# Nanobody design against an archaeal DUF4258 domain-containing protein

Target sequence: MDINDIKEKIQINDYEISLHALEKSFERKIWKDDIEHAIMNGEIIEDYKDDKPYPSCLICGKTRDMQPIHIVCTYPPIVRIITIYFPDKDKWIDYKIRIK

Starting nanobody (both chains numbered sequentially): EVQLVESGGGLVQTGGSLRLSCTASGSISDFYSMGWYRQVPGTQYELVAGINIFGDKHYEDSVKGRFTISRDNAKNTLYLQMNSLKPEDTGMYYCAGKELPPRDYSWGQGTQVTVSS

Predicted complex (target, then binder):
Amino acid sequence: MDINDIKEKIQINDYEISLHALEKSFERKIWKDDIEHAIMNGEIIEDYKDDKPYPSCLICGKTRDMQPIHIVCTYPPIVRIITIYFPDKDKWIDYKIRIK
Amino acid sequence: EVQLVESGGGLVQTGGSLRLSCTASGSISDFYSMGWYRQVPGTQYELVAGINIFGDKHYEDSVKGRFTISRDNAKNTLYLQMNSLKPEDTGMYYCAGKELPPRDYSWGQGTQVTVSS
């Protein structure tokens, strides 16, 4: 799976946002257009093949005002946005590589 | 670190029922993927049932129609309702989950389920 499969679903508005992700977006003032922008211009930085019931991934992209954000979502056939957050620079090199 | 604790195991006759519970030391809503796994000694762990924060559920074929996974965020608890139990359901049952932000799976200590003939 690559990010292009996810982008295709985003472009046709064929995805869902969890209640958890909606709550976090309101708290963090991240709009739906920012989520979509970040995915369309982002990259998968971690792949969670063993997630149940469905595999998921971590995407790093940027909001429309160029703030780095992380998005956890599932792969097609049903793309679902699980959560969104601003990555802590103390935990990520260049916001993309996890500091262990 | 959120810790998971299982309860509700025990000895039950074939055809009986048990309900397993898994509670978290923190908030269960921090887990976007949770499930129940089981192991018969000397075998690999197998996923019995899984649930995500969307409420999507998955069941191992051998338990479909007999087991029901659910989560109650208000009670901070993941459940596994096990009906029509069979001797082959005997094993150690573990609660496991993956937190947000993503990190390694957290596992409970397990609870023994024994189904007698």
């Amino acid at each position: 799976m690559d990010i292009n499969d996810i982008k295709e679903k985003i472009q046709i508005n064929d995805y869902e946002i969890s209640l958890h992700a909606l709550e976090k977006s309101f708290e963090r003032k991240i709009w739906k257009d920012d989520i979509e922008h970040a995915i369309m211009n982002g990259e998968i930085i971690e792949d969670y093949k063993d997630d149940k019931p469905y595999p998921s991934c971590l995407i790093c992209g940027k909001t429309r005002d160029m703030q780095p954000i992380h998005i956890v979502c599932t792969y097609p056939p049903i793309v679902r946005i699980i959560t969104i957050y601003f990555p802590d620079k103390d935990k990520w090199i260049d916001y993309k590589i996890r500091i262990k | 670190e959120v810790q998971l604790v299982e309860s509700g195991g025990g000895l039950v006759q074939t055809g009986g029922s048990l309900r397993l519970s898994c509670t978290a030391s923190g908030s269960i809503s921090d887990f976007y993927s949770m499930g129940w796994y089981r192991q018969v000694p000397g075998t690999q762990y197998e996923l019995v049932a899984g649930i995500n924060i969307f409420g999507d559920k998955h069941y191992e074929d051998s338990v479909k129609g007999r087991f029901t996974i659910s989560r109650d965020n208000a009670k901070n608890t993941l459940y596994l309702q096990m009906n029509s139990l069979k001797p082959e359901d005997t094993g150690m049952y573990y609660c496991a989950g993956k937190e947000l932000p993503p990190r390694d799976y957290s596992w409970g200590q397990g609870t023994q389920v024994t189904v007698s003939s």

All structures and binding effects here are computed predictions that have not been tested experimentally.

## 1. Positions 29, 32, 56 and 105

The first variant put threonine in place of Ser29, asparagine in place of Tyr32 and Tyr105, and methionine in place of Asp56. It ranked lower than the starting design, which remained the template. Both tyrosines had made hydrogen bonds to the target, and Asp56 had formed a salt bridge with target Arg80. The variant had no reliable pose, and no single loss could be blamed.

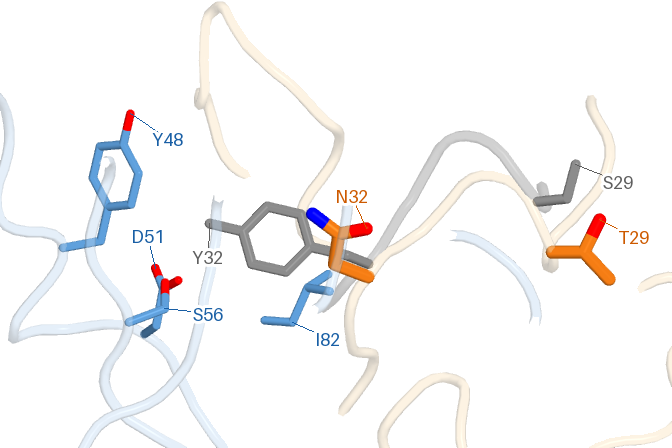
Asn32 and Thr29 near target Asp51 and Ser56, with old side chains gray, new ones orange and target residues blue. Dashes in these pictures mark polar contacts in a single prediction; the description keeps to bonds found in a majority of the models.

## 2. Position 103

Tryptophan in place of Arg103 lowered predicted affinity and was dropped. This CDR3 arginine had held no steady target contact and the variant's placement was uncertain, leaving the decline unexplained.

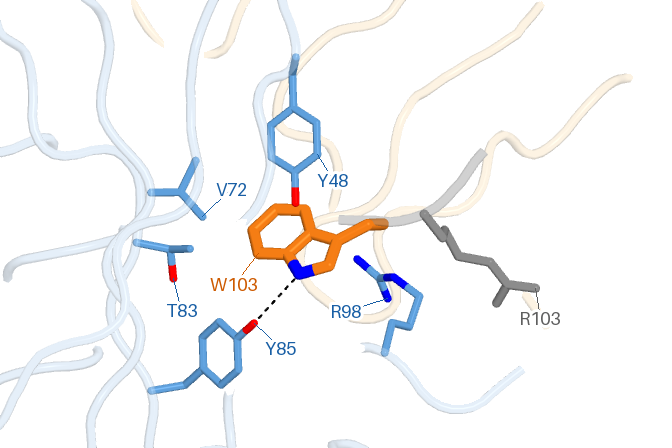
Tryptophan in place of Arg103, near target Tyr48, Val72 and Tyr85.

## 3. Positions 51, 54, 56 and 101

With leucine in place of Ile51 and Phe54, serine in place of Asp56 and isoleucine in place of Pro101, the predicted effect was negative. No dependable pose emerged, and the template stayed. Phe54 had rested against target Ser18, Arg80 and Ile82; losing its ring and the neighboring negative charge may have weakened that patch.

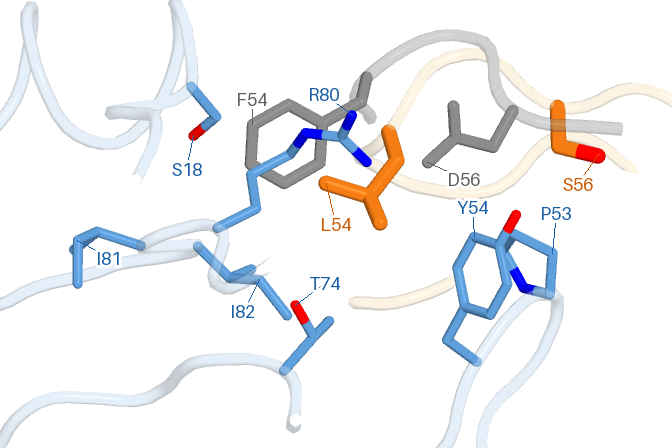
Leu54 and Ser56 near target Tyr54, Arg80 and Ile82.

## 4. Positions 53 and 98

Leucine in place of Ile53 and glutamine in place of Lys98 ranked lower and were discarded. Ile53 had touched target His20, while Lys98 had paired with target Asp51. Neutral glutamine cannot form that salt bridge, though without a trustworthy pose the cause stayed open.

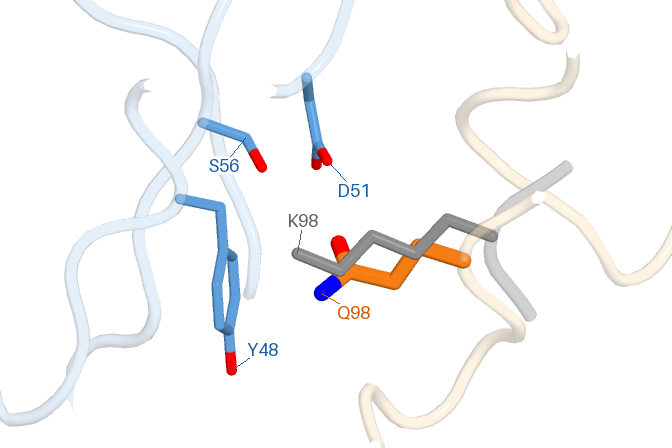
Glutamine in place of Lys98, near target Tyr48 and Asp51.

## 5. Positions 32 and 105

Isoleucine in place of Tyr32 and lysine in place of Tyr105 were expected to reduce affinity, so neither was kept. Tyr32 had hydrogen-bonded to target Asp51 and Ser56, which isoleucine's side chain cannot do, and Tyr105 to the target backbone. The new complex could not be modeled with confidence.

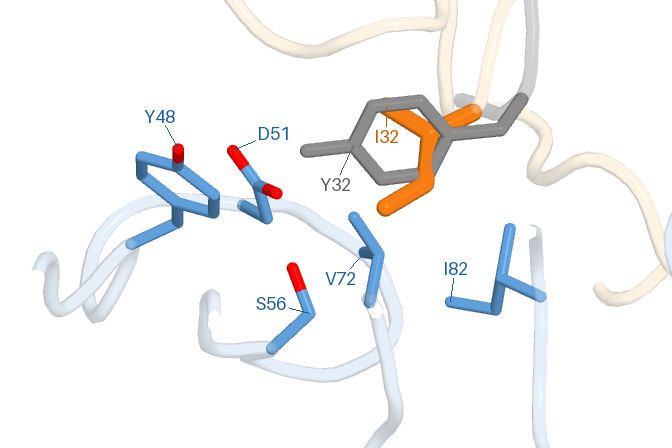
Isoleucine in place of Tyr32, near target Asp51, Ser56 and Ile82.

## 6. Positions 56 and 101

Glutamate in place of both Asp56 and Pro101 ranked far higher, giving a new template. Glu56 preserved the salt bridge to target Arg80. Where Pro101 had only leaned on target Tyr85, Glu101 added a salt bridge to target Arg28 and a hydrogen bond to target Thr83. Acids plausibly suited these basic sites, but the mutations came together and the pose shifted, so neither earned sole credit.

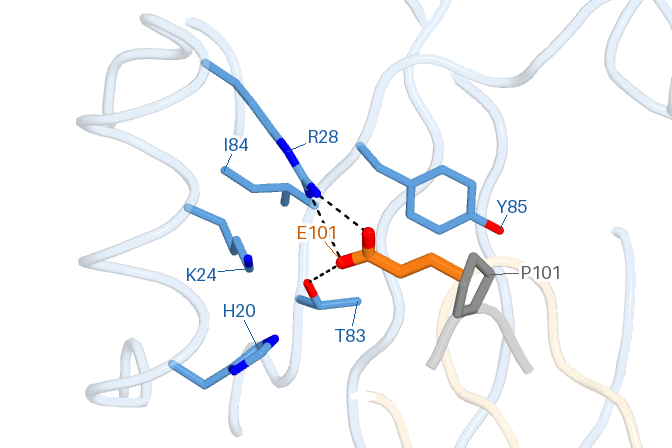
Glutamate in place of Pro101, near target Arg28, Thr83 and Tyr85.

## 7. Positions 53 and 54

Predicted affinity rose with phenylalanine in place of Ile53 and tryptophan in place of Phe54, and both were carried forward. Phe53 extended the contact with target His20 to Ser18 and Ile82. Trp54 retained target Arg80 and Ile82 and reached Pro53, Tyr54 and Thr74. The larger CDR2 rings probably covered this surface more fully.

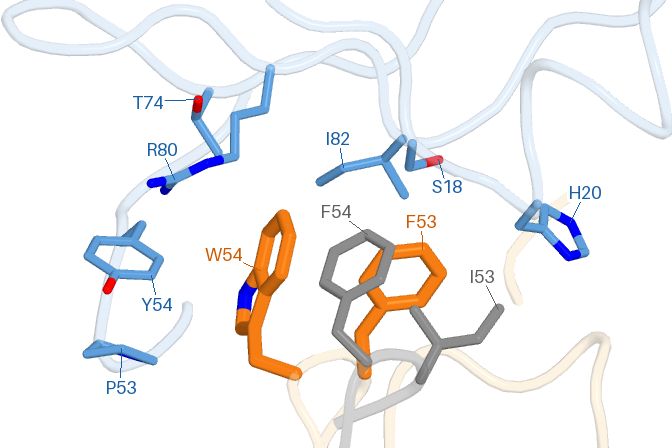
Phe53 and Trp54 near target His20, Arg80 and Ile82.

## 8. Positions 33, 58, 103 and 104

This variant had asparagine in place of Ser33, phenylalanine in place of His58, tryptophan in place of Arg103 and glutamate in place of Asp104. It ranked higher and became the template.

Arg103, by now paired with target Asp51, gave way to a ring that hydrogen-bonded to target Tyr48 and packed against Tyr48, Val72, Ile82, Thr83 and Tyr85. The other positions had lacked steady contacts; now Phe58 lay against target Lys52, Glu104 paired with target Lys91, and Asn33 grazed target Asp51. The pose moved again. Trp103 had ranked lower in the starting design, so its value apparently depended on the surrounding mutations.

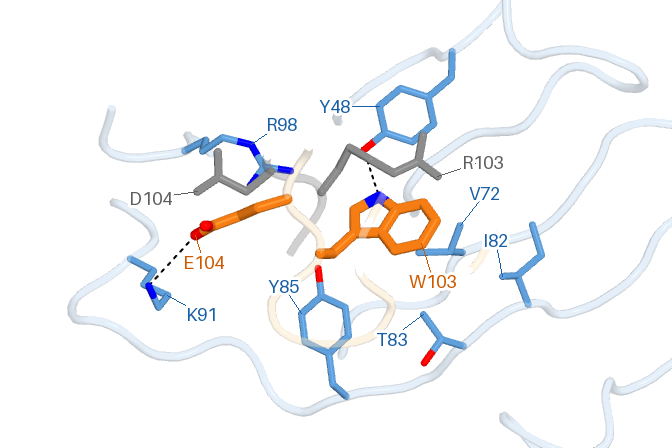
Trp103 and Glu104 near target Tyr48, Val72, Tyr85 and Lys91.

## 9. Position 98

Tyrosine in place of Lys98 had a strongly negative predicted effect and was rejected. It removed a positive charge near target Arg98 and packed on target Tyr48, both seemingly favorable. However, the binder's Trp103 lost contact with target Ile82, so the added bulk may have disturbed its fit.

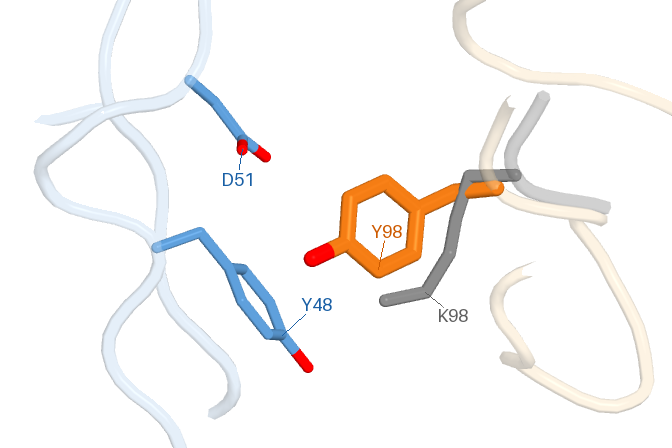
Tyrosine in place of Lys98, near target Tyr48 and Asp51.

## 10. Positions 53 and 54

Methionine in place of Phe53 and phenylalanine in place of Trp54 ranked far lower, leaving the template unchanged. Met53 only brushed target His20 and Ile82, and both Phe54 and Trp103 lacked contact with target Ile82. This suggested that the large rings together secured that hydrophobic spot.

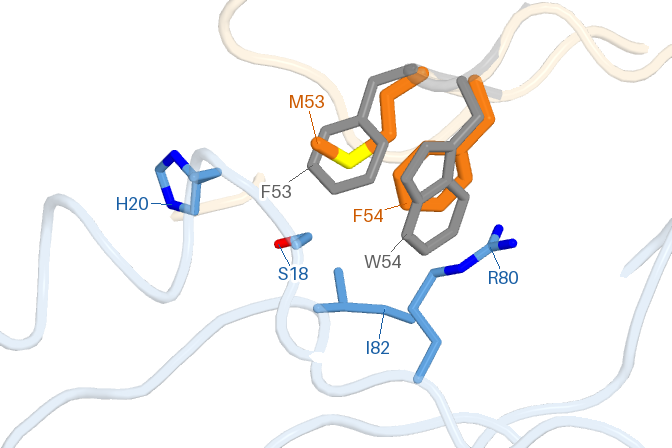
Met53 and Phe54 near target Ser18, His20, Arg80 and Ile82.

## 11. Positions 52 and 104

Aspartate in place of Asn52 and leucine in place of Glu104 sharply lowered predicted affinity and were set aside. Asn52 had only grazed target Pro53, whereas Glu104 had made a salt bridge to target Lys91 that leucine cannot form. With no reliable pose, either mutation could have been responsible.

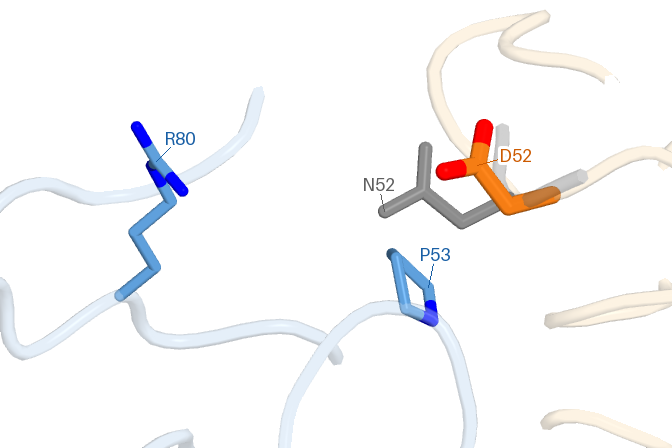
Aspartate in place of Asn52, near target Pro53 and Arg80.

## 12. Position 100

Isoleucine in place of Leu100 ranked much lower, and leucine stayed. It had packed against target His20, while the variant found no convincing pose. Isoleucine is the same size but branches nearer the backbone, so shape probably mattered in this part of CDR3.

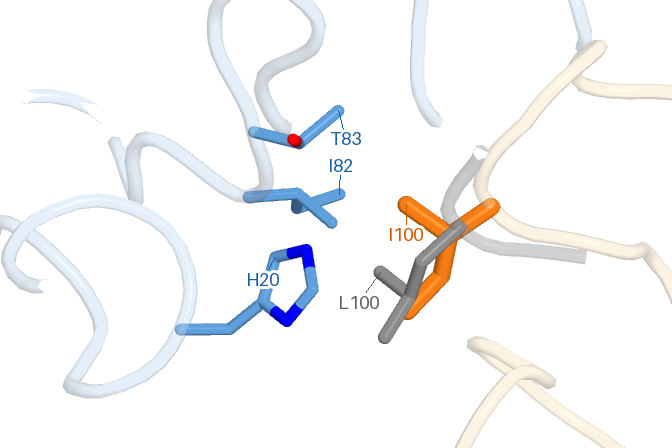
Isoleucine in place of Leu100, near target His20, Ile82 and Thr83.

## 13. Position 105

Aspartate in place of Tyr105 was expected to enhance affinity and joined the template. Neither residue steadily touched the target in this pose, but Glu101 gained a salt bridge to target Lys24. The benefit may have been indirect, through loop shape or added negative charge.

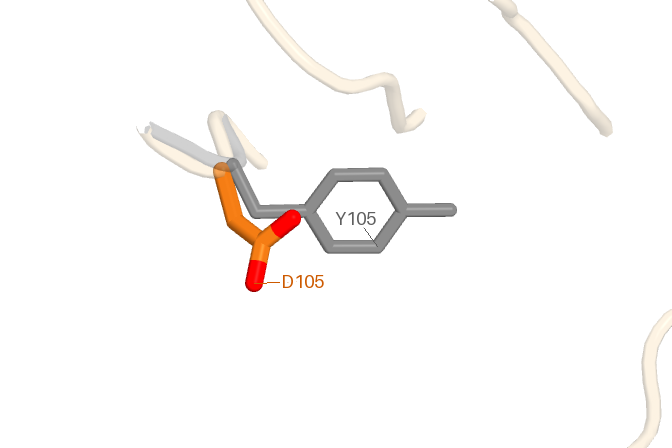
Aspartate in place of Tyr105, with no target residue close enough to draw.

## 14. Positions 58 and 103

Histidine in place of Phe58 and arginine in place of Trp103 ranked far lower and were not retained. His58 lost the contact with target Lys52. Arg103 regained its salt bridge to target Asp51 but left Val72, Ile82, Thr83 and Tyr85 as the pose shifted. The ion pair apparently could not compensate for the two lost aromatic side chains.

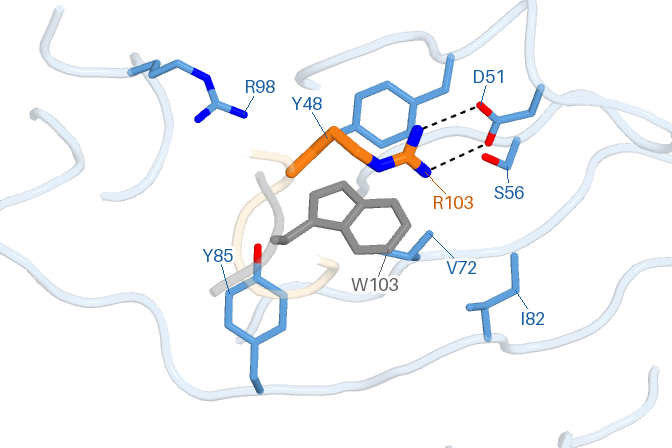
Arginine in place of Trp103, near target Tyr48, Asp51 and Val72.

## 15. Positions 32 and 102

Predicted affinity was much lower with methionine in place of Tyr32 and asparagine in place of Pro102, so the template stood. Met32 met target His20 instead of Ile82. Pro102 had packed on target Lys91, and Asn102 added hydrogen bonds to target Tyr85, Asp88, Trp92 and Arg98. Yet the pose moved, separating Phe53 from target His20 and Trp54 from target Ser18, which may have outweighed the new bonds.

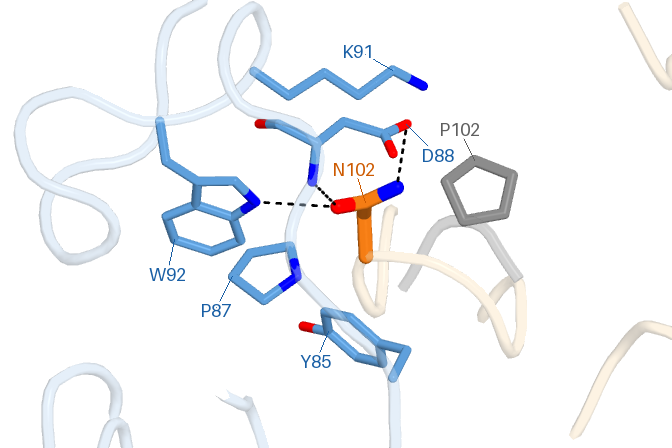
Asparagine in place of Pro102, near target Tyr85, Asp88 and Trp92.

## 16. Position 58

Valine in place of Phe58 ranked lower and was dropped. Both residues touched target Lys52, but a flat ring probably offered the lysine more surface, and perhaps a cation–π interaction.

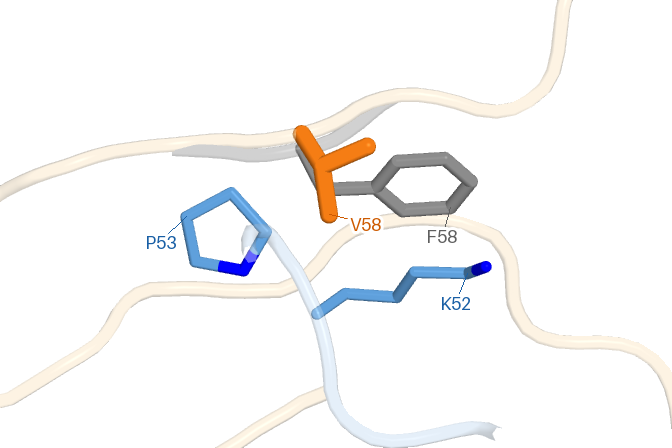
Valine in place of Phe58, near target Lys52 and Pro53.

## 17. Positions 53 and 103

Methionine in place of Phe53 and tyrosine in place of Trp103 were expected to reduce affinity greatly; neither was adopted. Met53 touched only target Ser18. Tyr103 kept target Tyr48 and Val72 and hydrogen-bonded to target Ser56, but no longer packed on Ile82, Thr83 or Tyr85. Thinner packing was a likely cause, and Glu101 also lost target Lys24.

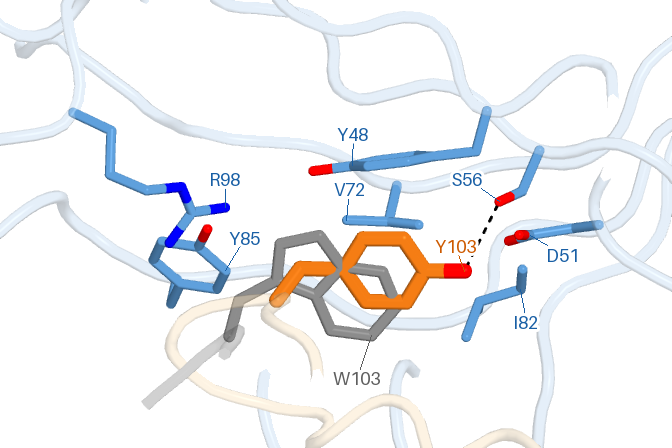
Tyrosine in place of Trp103, near target Tyr48, Ser56 and Val72.

## 18. Positions 58 and 103

With proline in place of Phe58 and tyrosine in place of Trp103, the variant ranked far lower and was discarded. Pro58 made no steady contact. Tyr103 hydrogen-bonded to target Asp51 but again covered less than tryptophan. Lys98 also paired with target Asp51, yet these polar gains seemingly failed to offset the lost packing and Glu101's broken salt bridge to target Lys24.

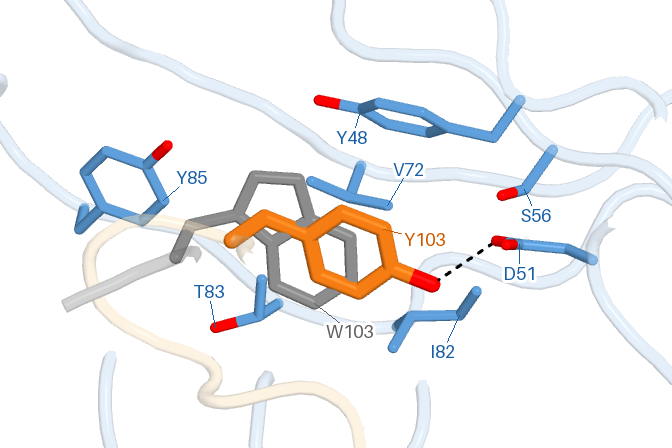
Tyrosine in place of Trp103, near target Tyr48, Asp51 and Val72.

## What the predictions favor

The best design was variant 13, which ranked far higher than the start and had a confidently modeled interface.

Final sequence: EVQLVESGGGLVQTGGSLRLSCTASGSISDFYNMGWYRQVPGTQYELVAGINFWGEKFYEDSVKGRFTISRDNAKNTLYLQMNSLKPEDTGMYYCAGKELEPWEDSWGQGTQVTVSS

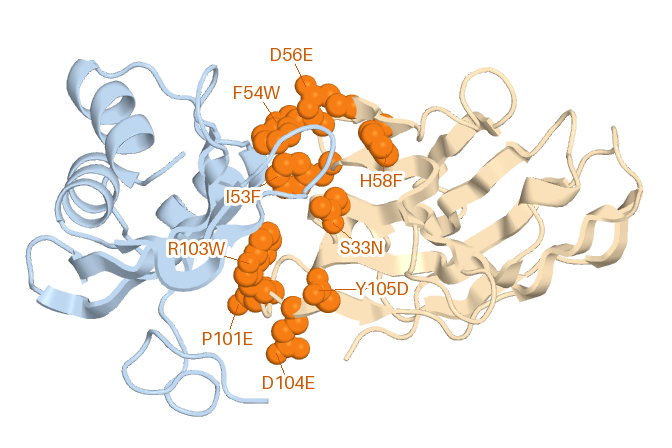
The final complex, with the target pale blue, the binder pale orange and side chains that differ from the start as orange spheres.

The predictions favored large aromatic side chains around target Ile82: Phe53 toward target His20, Trp54 toward target Arg80, and Trp103 across target Tyr48, Val72 and Tyr85. Tyr32 completed that cluster, and Phe58 covered target Lys52. Acids matched the surrounding basic residues, with Glu56 facing target Arg80, Glu101 facing target Lys24 and Arg28, and Glu104 facing target Lys91. Asp105 was preferred despite making no steady contact.

The models argued against shrinking the rings, trading their packing for polar bonds, or putting isoleucine at binder position 100 or tyrosine at 98. Several preferences rested on combined mutations, and Trp103 was favored only once other changes were present.